Reading edits to a minibinder against a SpoOB alpha-helical domain

The target is a SpoOB alpha-helical domain-containing protein from Syntrophomonadaceae.

Target sequence: MEADQMVNLLRRIRHDYGNDLQVIMGYIDLGKPEQAREYIHSIVEQHLRERLLFESMPAEAALYFYQQALLCGDLGVILRYKNWQMDSHAVFEQKQEPYQSLKRLAEEAAWRLDEDPCIYASITAKDGKGQVVFSGHVLGREVLVQIEE

Starting binder: MFLSLLFDERETLFYQLLFRAMAAESEEAIRRVSRRAKEYSEKNNGSLYNRFRRVIRIWRRSQ

Structure prediction before any mutation:
Amino acid sequence: MEADQMVNLLRRIRHDYGNDLQVIMGYIDLGKPEQAREYIHSIVEQHLRERLLFESMPAEAALYFYQQALLCGDLGVILRYKNWQMDSHAVFEQKQEPYQSLKRLAEEAAWRLDEDPCIYASITAKDGKGQVVFSGHVLGREVLVQIEE
Amino acid sequence: MFLSLLFDERETLFYQLLFRAMAAESEEAIRRVSRRAKEYSEKNNGSLYNRFRRVIRIWRRSQ
Repeated sequence: MEADQMVNLLRRIRHDYGNDLQVIMGYIDLGKPEQAREYIHSIVEQHLRERLLFESMPAEAALYFYQQALLCGDLGVILRYKNWQMDSHAVFEQKQEPYQSLKRLAEEAAWRLDEDPCIYASITAKDGKGQVVFSGHVLGREVLVQIEE
Repeated sequence: MFLSLLFDERETLFYQLLFRAMAAESEEAIRRVSRRAKEYSEKNNGSLYNRFRRVIRIWRRSQ
């Protein structure tokens, strides 16, 4: 990863961190400590999932999939990786997956993200062939995507 | 009027809507601010709306 890309990623992370602190302070200022606690719990759950990703993947793959999840956030989706098994992440990076598949799915269906924006992905790759299985309330059913060079 | 030095200035209007959701006292107020926040996010960035949805979910549970 180039230094400029790393700095941009760090800026995004620091921006989100600051904004989350402001929400928590907002609940405290409004006298709503239970809502502040619930907000903190949601952030902690997100961080636990991210930690598992960083601890379980090679560094380059972890960075790639972390950035893919951030990019999917621009679609209004919260992408979470449920499980993964791969010999290489190259086929996903070449095709910009899972982002491209989620973007296509969002364009084909008027997603109702007002309720539950979480989409879970199970990722596998072997011998230059990849697969993502998406699930989540907004999708209604599991969606399987085959990815090849 | 609450202003945060931690917010990006370009997002100030969105975070004003977010604070109104946190302070909302009725379903009608929630629906009104939610519509405006969705319209704003469609012109900008869906990830801002993800934070808004988290706040709405918390509000609904408190009712």

All structures and binding effects described here are computed predictions, not measurements.

1. Q: What does L6->T/R54->A do to the starting binder? A: It is predicted to bind far more weakly, and no reliable complex emerges. The binder's loop residue L6 lay against the target's Q22, while R54, in helix 3, touched target Y39 and hydrogen-bonded to S42 and Q46. Alanine has neither that reach nor those donors, though either edit could be responsible.

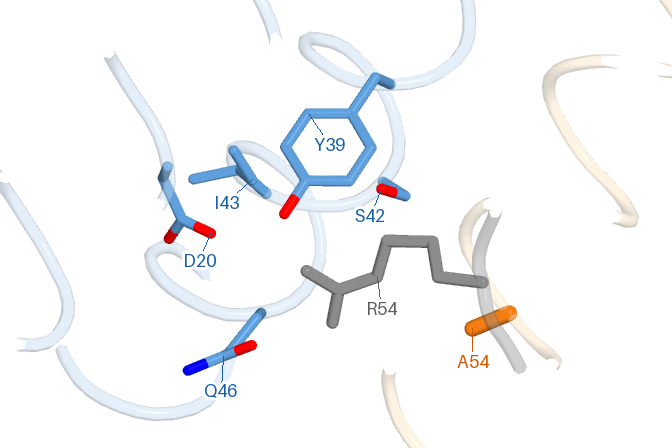
R54->A on the earlier pose near target Y39, S42 and Q46, with the old side chain gray, the new one orange and target residues blue. Throughout, dashed lines are the polar contacts of just the one model drawn; the text counts only contacts that most of the models share.

2. Q: How does the starting binder fare with F7->S/S62->G? A: Computed binding goes up, and this design becomes the running best. Where the binder's F7 rested on target N19 and Q22, serine hydrogen-bonds to both, plausibly a better match for their amides. Binder L3 also settles against target L21 and M25. Position 62 only grazes the target before and after, but its share cannot be separated.

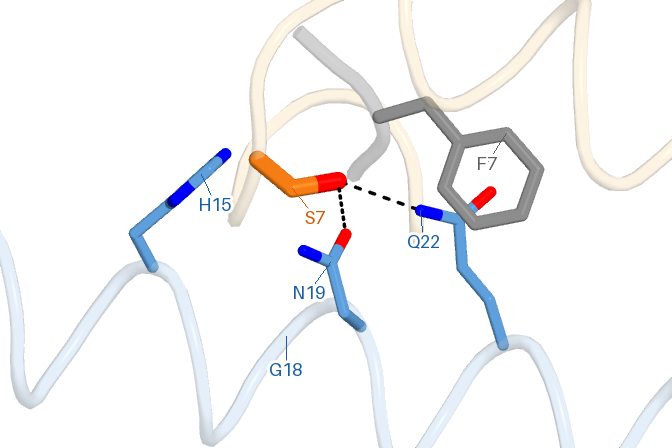
F7->S beside target H15, G18, N19 and Q22.

3. Q: What follows from S7->F/M22->I? A: The design is predicted to bind more weakly than the running best. Phenylalanine returns to the binder's loop and leans on target G18 and Q22, giving up serine's hydrogen bonds. In helix 1, isoleucine keeps methionine's contact with target L30. That points toward position 7, without proving it.

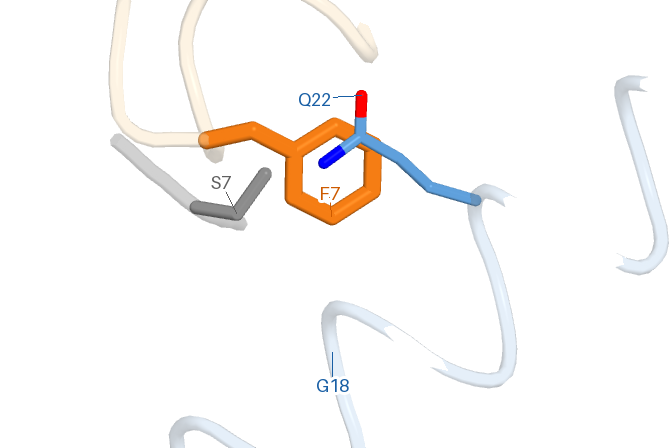
S7->F beside target G18 and Q22, with the old binder laid onto the new pose.

4. Q: How does M1->N/E11->D compare with the running best? A: It scores far below it in the prediction. Binder position 1 makes no lasting contact either way. E11, in helix 1, hydrogen-bonded to target H15 and N19, whereas aspartate holds only H15. The charge is unchanged, so shorter reach may be the cost.

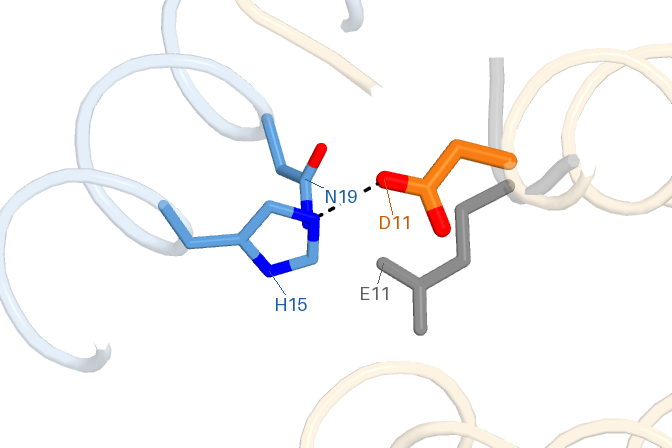
E11->D beside target H15 and N19.

5. Q: What happens with Y15->W/F19->M in helix 1? A: A large predicted loss results. The binder's tryptophan hydrogen-bonds to target N19 and touches Q22 and V23, while methionine swaps phenylalanine's contact with target Y27 for L30. Binder R51 also loses target N19, V23 and Y39. The bulkier ring may disturb that neighborhood, or the aromatic at 19 may be missed.

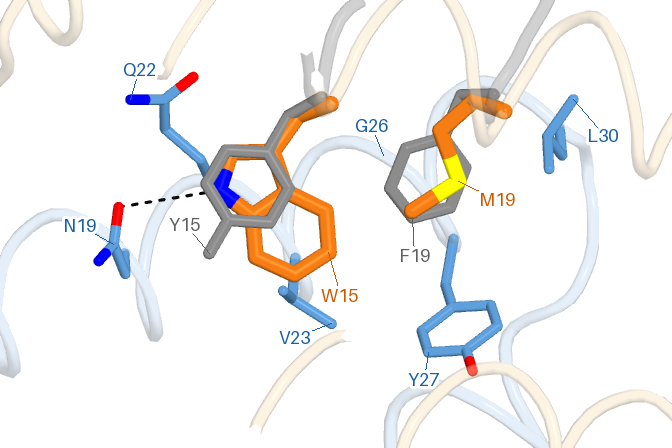
Y15->W/F19->M among target N19, Q22, V23, G26, Y27 and L30.

6. Q: Where does R53->E/W59->Y leave the binder? A: Computed binding drops steeply, with no dependable pose. Both sit in helix 3, where R53 hydrogen-bonded to the backbone of target G76 and L113, and W59 had a backbone-mediated bond with target Q35. Glutamate cannot donate to backbone carbonyls and brings negative charge near the target's acidic D114 to D116, making it the likelier cause.

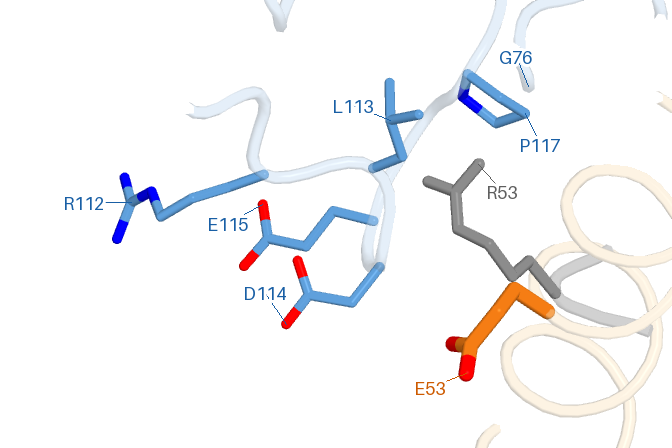
R53->E on the earlier pose, near target G76, L113, D114 and E115.

7. Q: What is the effect of S7->E/I58->P? A: The pair is predicted to impair binding severely. Glutamate in the binder's loop loses serine's bonds to target N19 and Q22. I58 nestled among target Y27, Q35, E38 and Y39, but proline merely brushes E38. Lacking a backbone NH, proline may also distort helix 3 here.

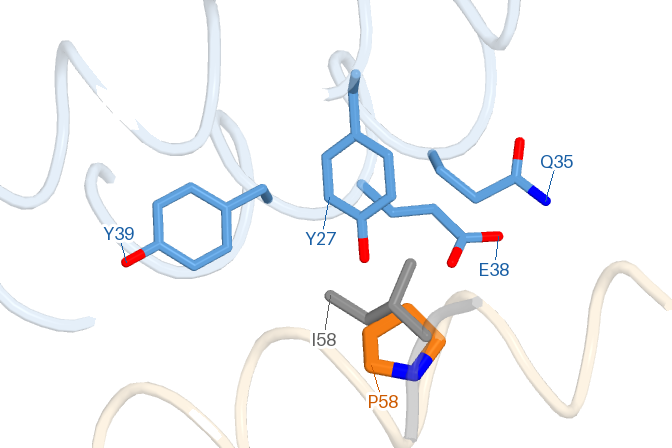
I58->P beside target Y27, Q35, E38 and Y39.

8. Q: How does helix 3 respond to R51->Y/R54->F? A: The design is predicted to bind much more weakly and finds no convincing placement. Binder R51 formed salt bridges with target D16 and D20 and a hydrogen bond with Y39, while R54 lay on target I78. Neutral rings cannot supply salt bridges, which probably contributes.

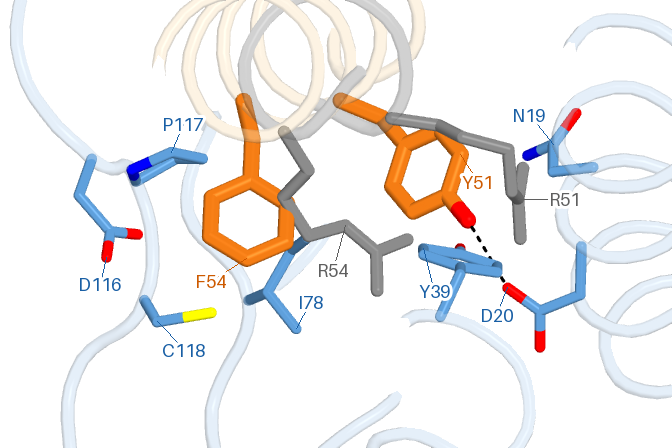
R51->Y/R54->F near target N19, D20, Y39 and I78.

9. Q: What comes of M22->S/R57->I? A: Computed binding falls sharply, leaving the pose uncertain. Binder M22 covered target L30, and R57, in helix 3, ran along target E115 and D116, bonding to the E115 backbone. Either mismatch could matter: a small polar residue facing leucine, or a hydrophobic one facing an acidic loop.

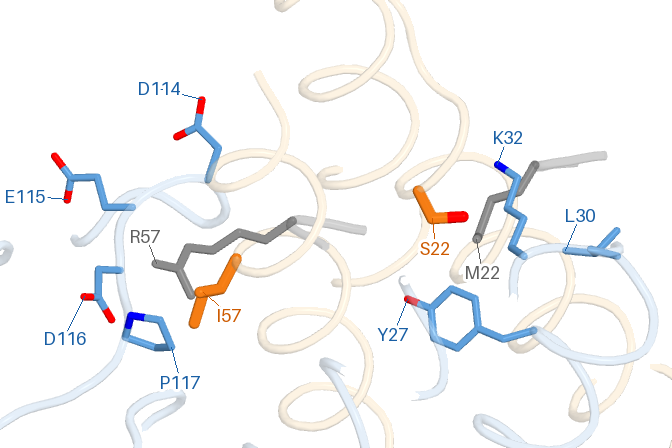
M22->S/R57->I near target L30, E115 and D116.

10. Q: What does D8->S/Q16->D bring? A: It brings a predicted loss. The binder's loop residue D8 only skimmed target H15, and Q16 in helix 1 had no stable contact; neither replacement has one. Yet the pose shifts, and binder L3 leaves target L21 and M25. The edited residues' own contacts do not explain this.

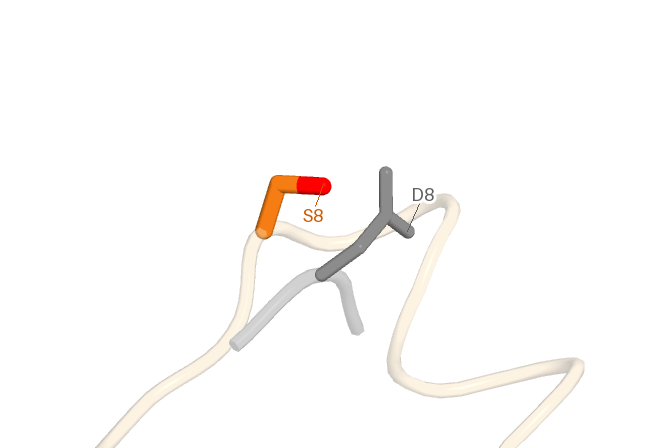
D8->S with the old binder laid onto the new pose, and no target residue close enough to draw.

11. Q: How does N50->K/I58->V in helix 3 fare? A: Its computed binding is far below the running best's. The binder's lysine extends asparagine's contact with target G76 to G73, V77 and I78, while valine, a carbon smaller than isoleucine, loses target Y39. Poorer filling at 58 or an unwelcome charge at 50 may outweigh the broader contact.

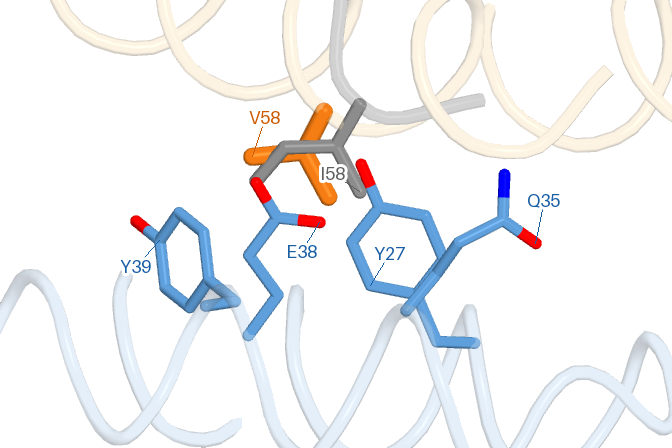
I58->V beside target Y27, Q35, E38 and Y39.

12. Q: What changes with N45->Q/R53->M? A: The design is predicted to bind more weakly. The binder's loop position 45 hardly reaches target D74 in either form. Methionine at 53 lies against target L113 and D114 but drops arginine's bonds to the G76 and L113 backbone, suggesting that packing alone is an incomplete substitute.

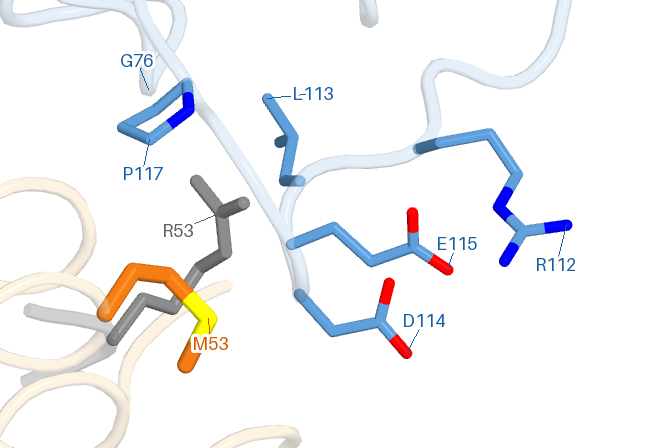
R53->M near target G76, L113 and D114.

13. Q: What is the result of D8->T/F19->H? A: Computed binding goes down a long way. Binder F19 spanned target V23, G26 and Y27; histidine touches only L30, and the pose shifts. A polar ring probably suits this nonpolar patch poorly. However, T8 makes no lasting contact, and the earlier design that replaced D8 also shifted, so both edits are suspect.

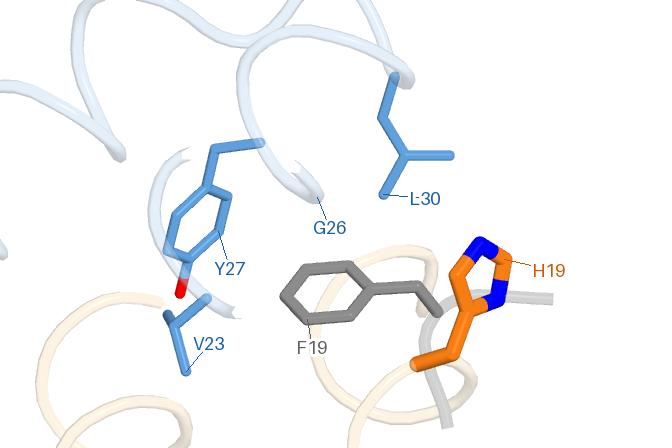
F19->H beside target V23, G26, Y27 and L30.

14. Q: How does the binder take R54->E/R61->Y in helix 3? A: The predicted loss is large, and no trustworthy pose remains. Binder R54 rested on target I78, and R61 formed a salt bridge with target E38, which tyrosine cannot reproduce. Alanine, phenylalanine and glutamate at 54 have each accompanied an unresolved pose, though always with another edit.

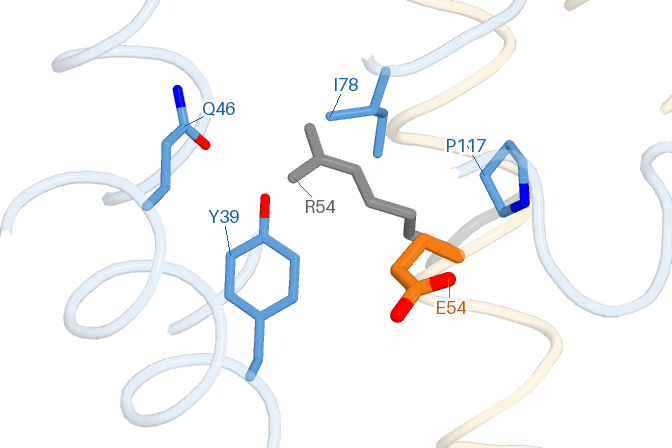
R54->E on the earlier pose, near target Y39, Q46 and I78.

15. Q: What about R51->N/V55->W, also in helix 3? A: This is predicted to impair binding greatly, with no credible complex. Asparagine lacks the length and charge with which binder R51 paired with target D16 and D20. V55 fitted against target V23 and Y27, where tryptophan may be too large.

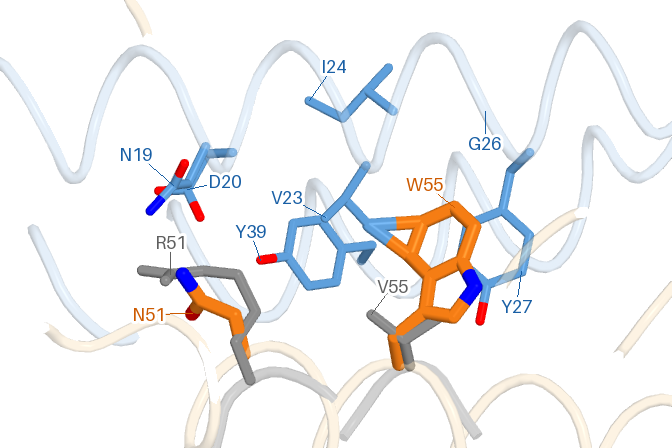
R51->N/V55->W near target D20, V23, Y27 and Y39.

16. Q: What does Y15->L/N50->P do? A: The design is predicted to bind more tightly and becomes the running best. The binder's leucine lies on target N19 and Q22, where tyrosine lay on N19 and V23. Proline widens the contact from target G76 to G73, V77 and I78. Lysine reached the same residues in a poorer design, so contact alone is insufficient; proline is compact, uncharged and often tolerated near a helix's start. Binder S47 also gains a bond to target D16. Neither edit can take sole credit.

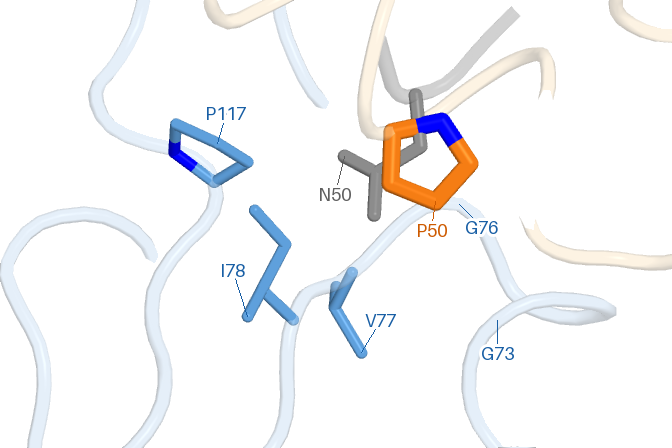
N50->P beside target G73, G76, V77 and I78.

17. Q: How does R53->L/R60->N compare with the new running best? A: Computed binding is far lower. Binder R53 hydrogen-bonded to the backbone of target G76, R112 and E115, whereas leucine only touches D114. Asparagine, further along helix 3, loses R60's salt bridge with target D114. Together the edits appear to loosen the hold on this acidic loop.

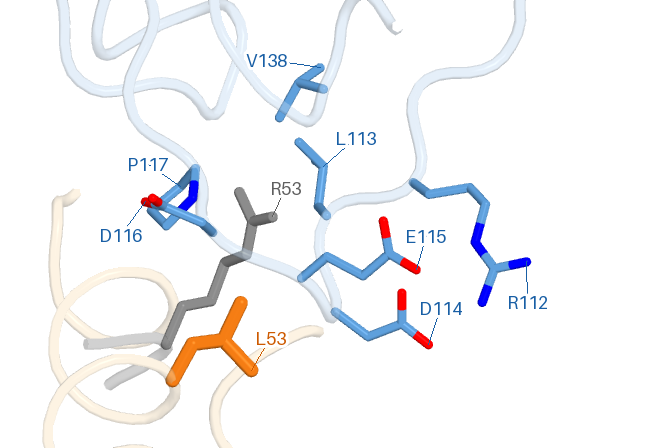
R53->L near target R112, L113, D114 and E115.

The best design overall is design 16, which carries F7->S/Y15->L/N50->P/S62->G and is predicted to bind more tightly than the starting binder.

Final binder: MFLSLLSDERETLFLQLLFRAMAAESEEAIRRVSRRAKEYSEKNNGSLYPRFRRVIRIWRRGQ

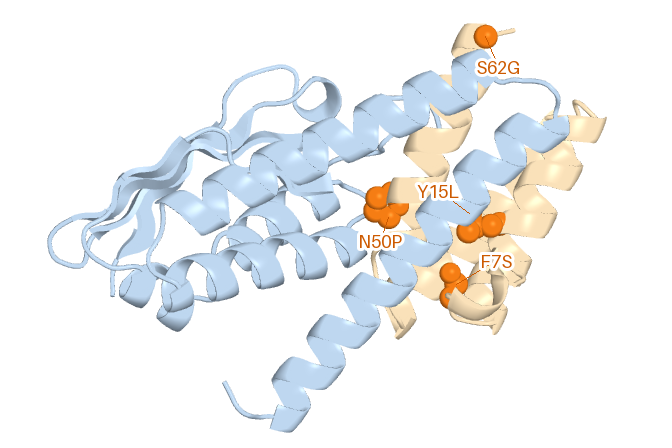
The final complex, with the target pale blue, the binder pale orange and side chains that differ from the start as orange spheres.

Since the edits came in pairs, what the predictions favor at each position is an inference. They favor an arginine-rich helix 3: binder R51 facing target D16 and D20, R53 bonding to the loop backbone, R54 reaching Y39, S42 and Q46, R57 and R60 along the acidic loop around D114, and R61 facing E38. The target's nonpolar stretch of V23, G26, Y27 and L30 appears to suit the binder's F19, M22 and V55, with I58 filling the space beside target Y27 and Y39.

Around target N19 and Q22, the predictions favor serine at binder position 7, glutamate's reach at 11 and leucine at 15, with proline at 50 against target G73 to I78. They argue against neutralizing or reversing those arginines, putting tryptophan at 15 or 55, placing polar residues on the nonpolar stretch, shortening I58 or turning it to proline, and assuming that a peripheral residue such as binder D8 is free to change.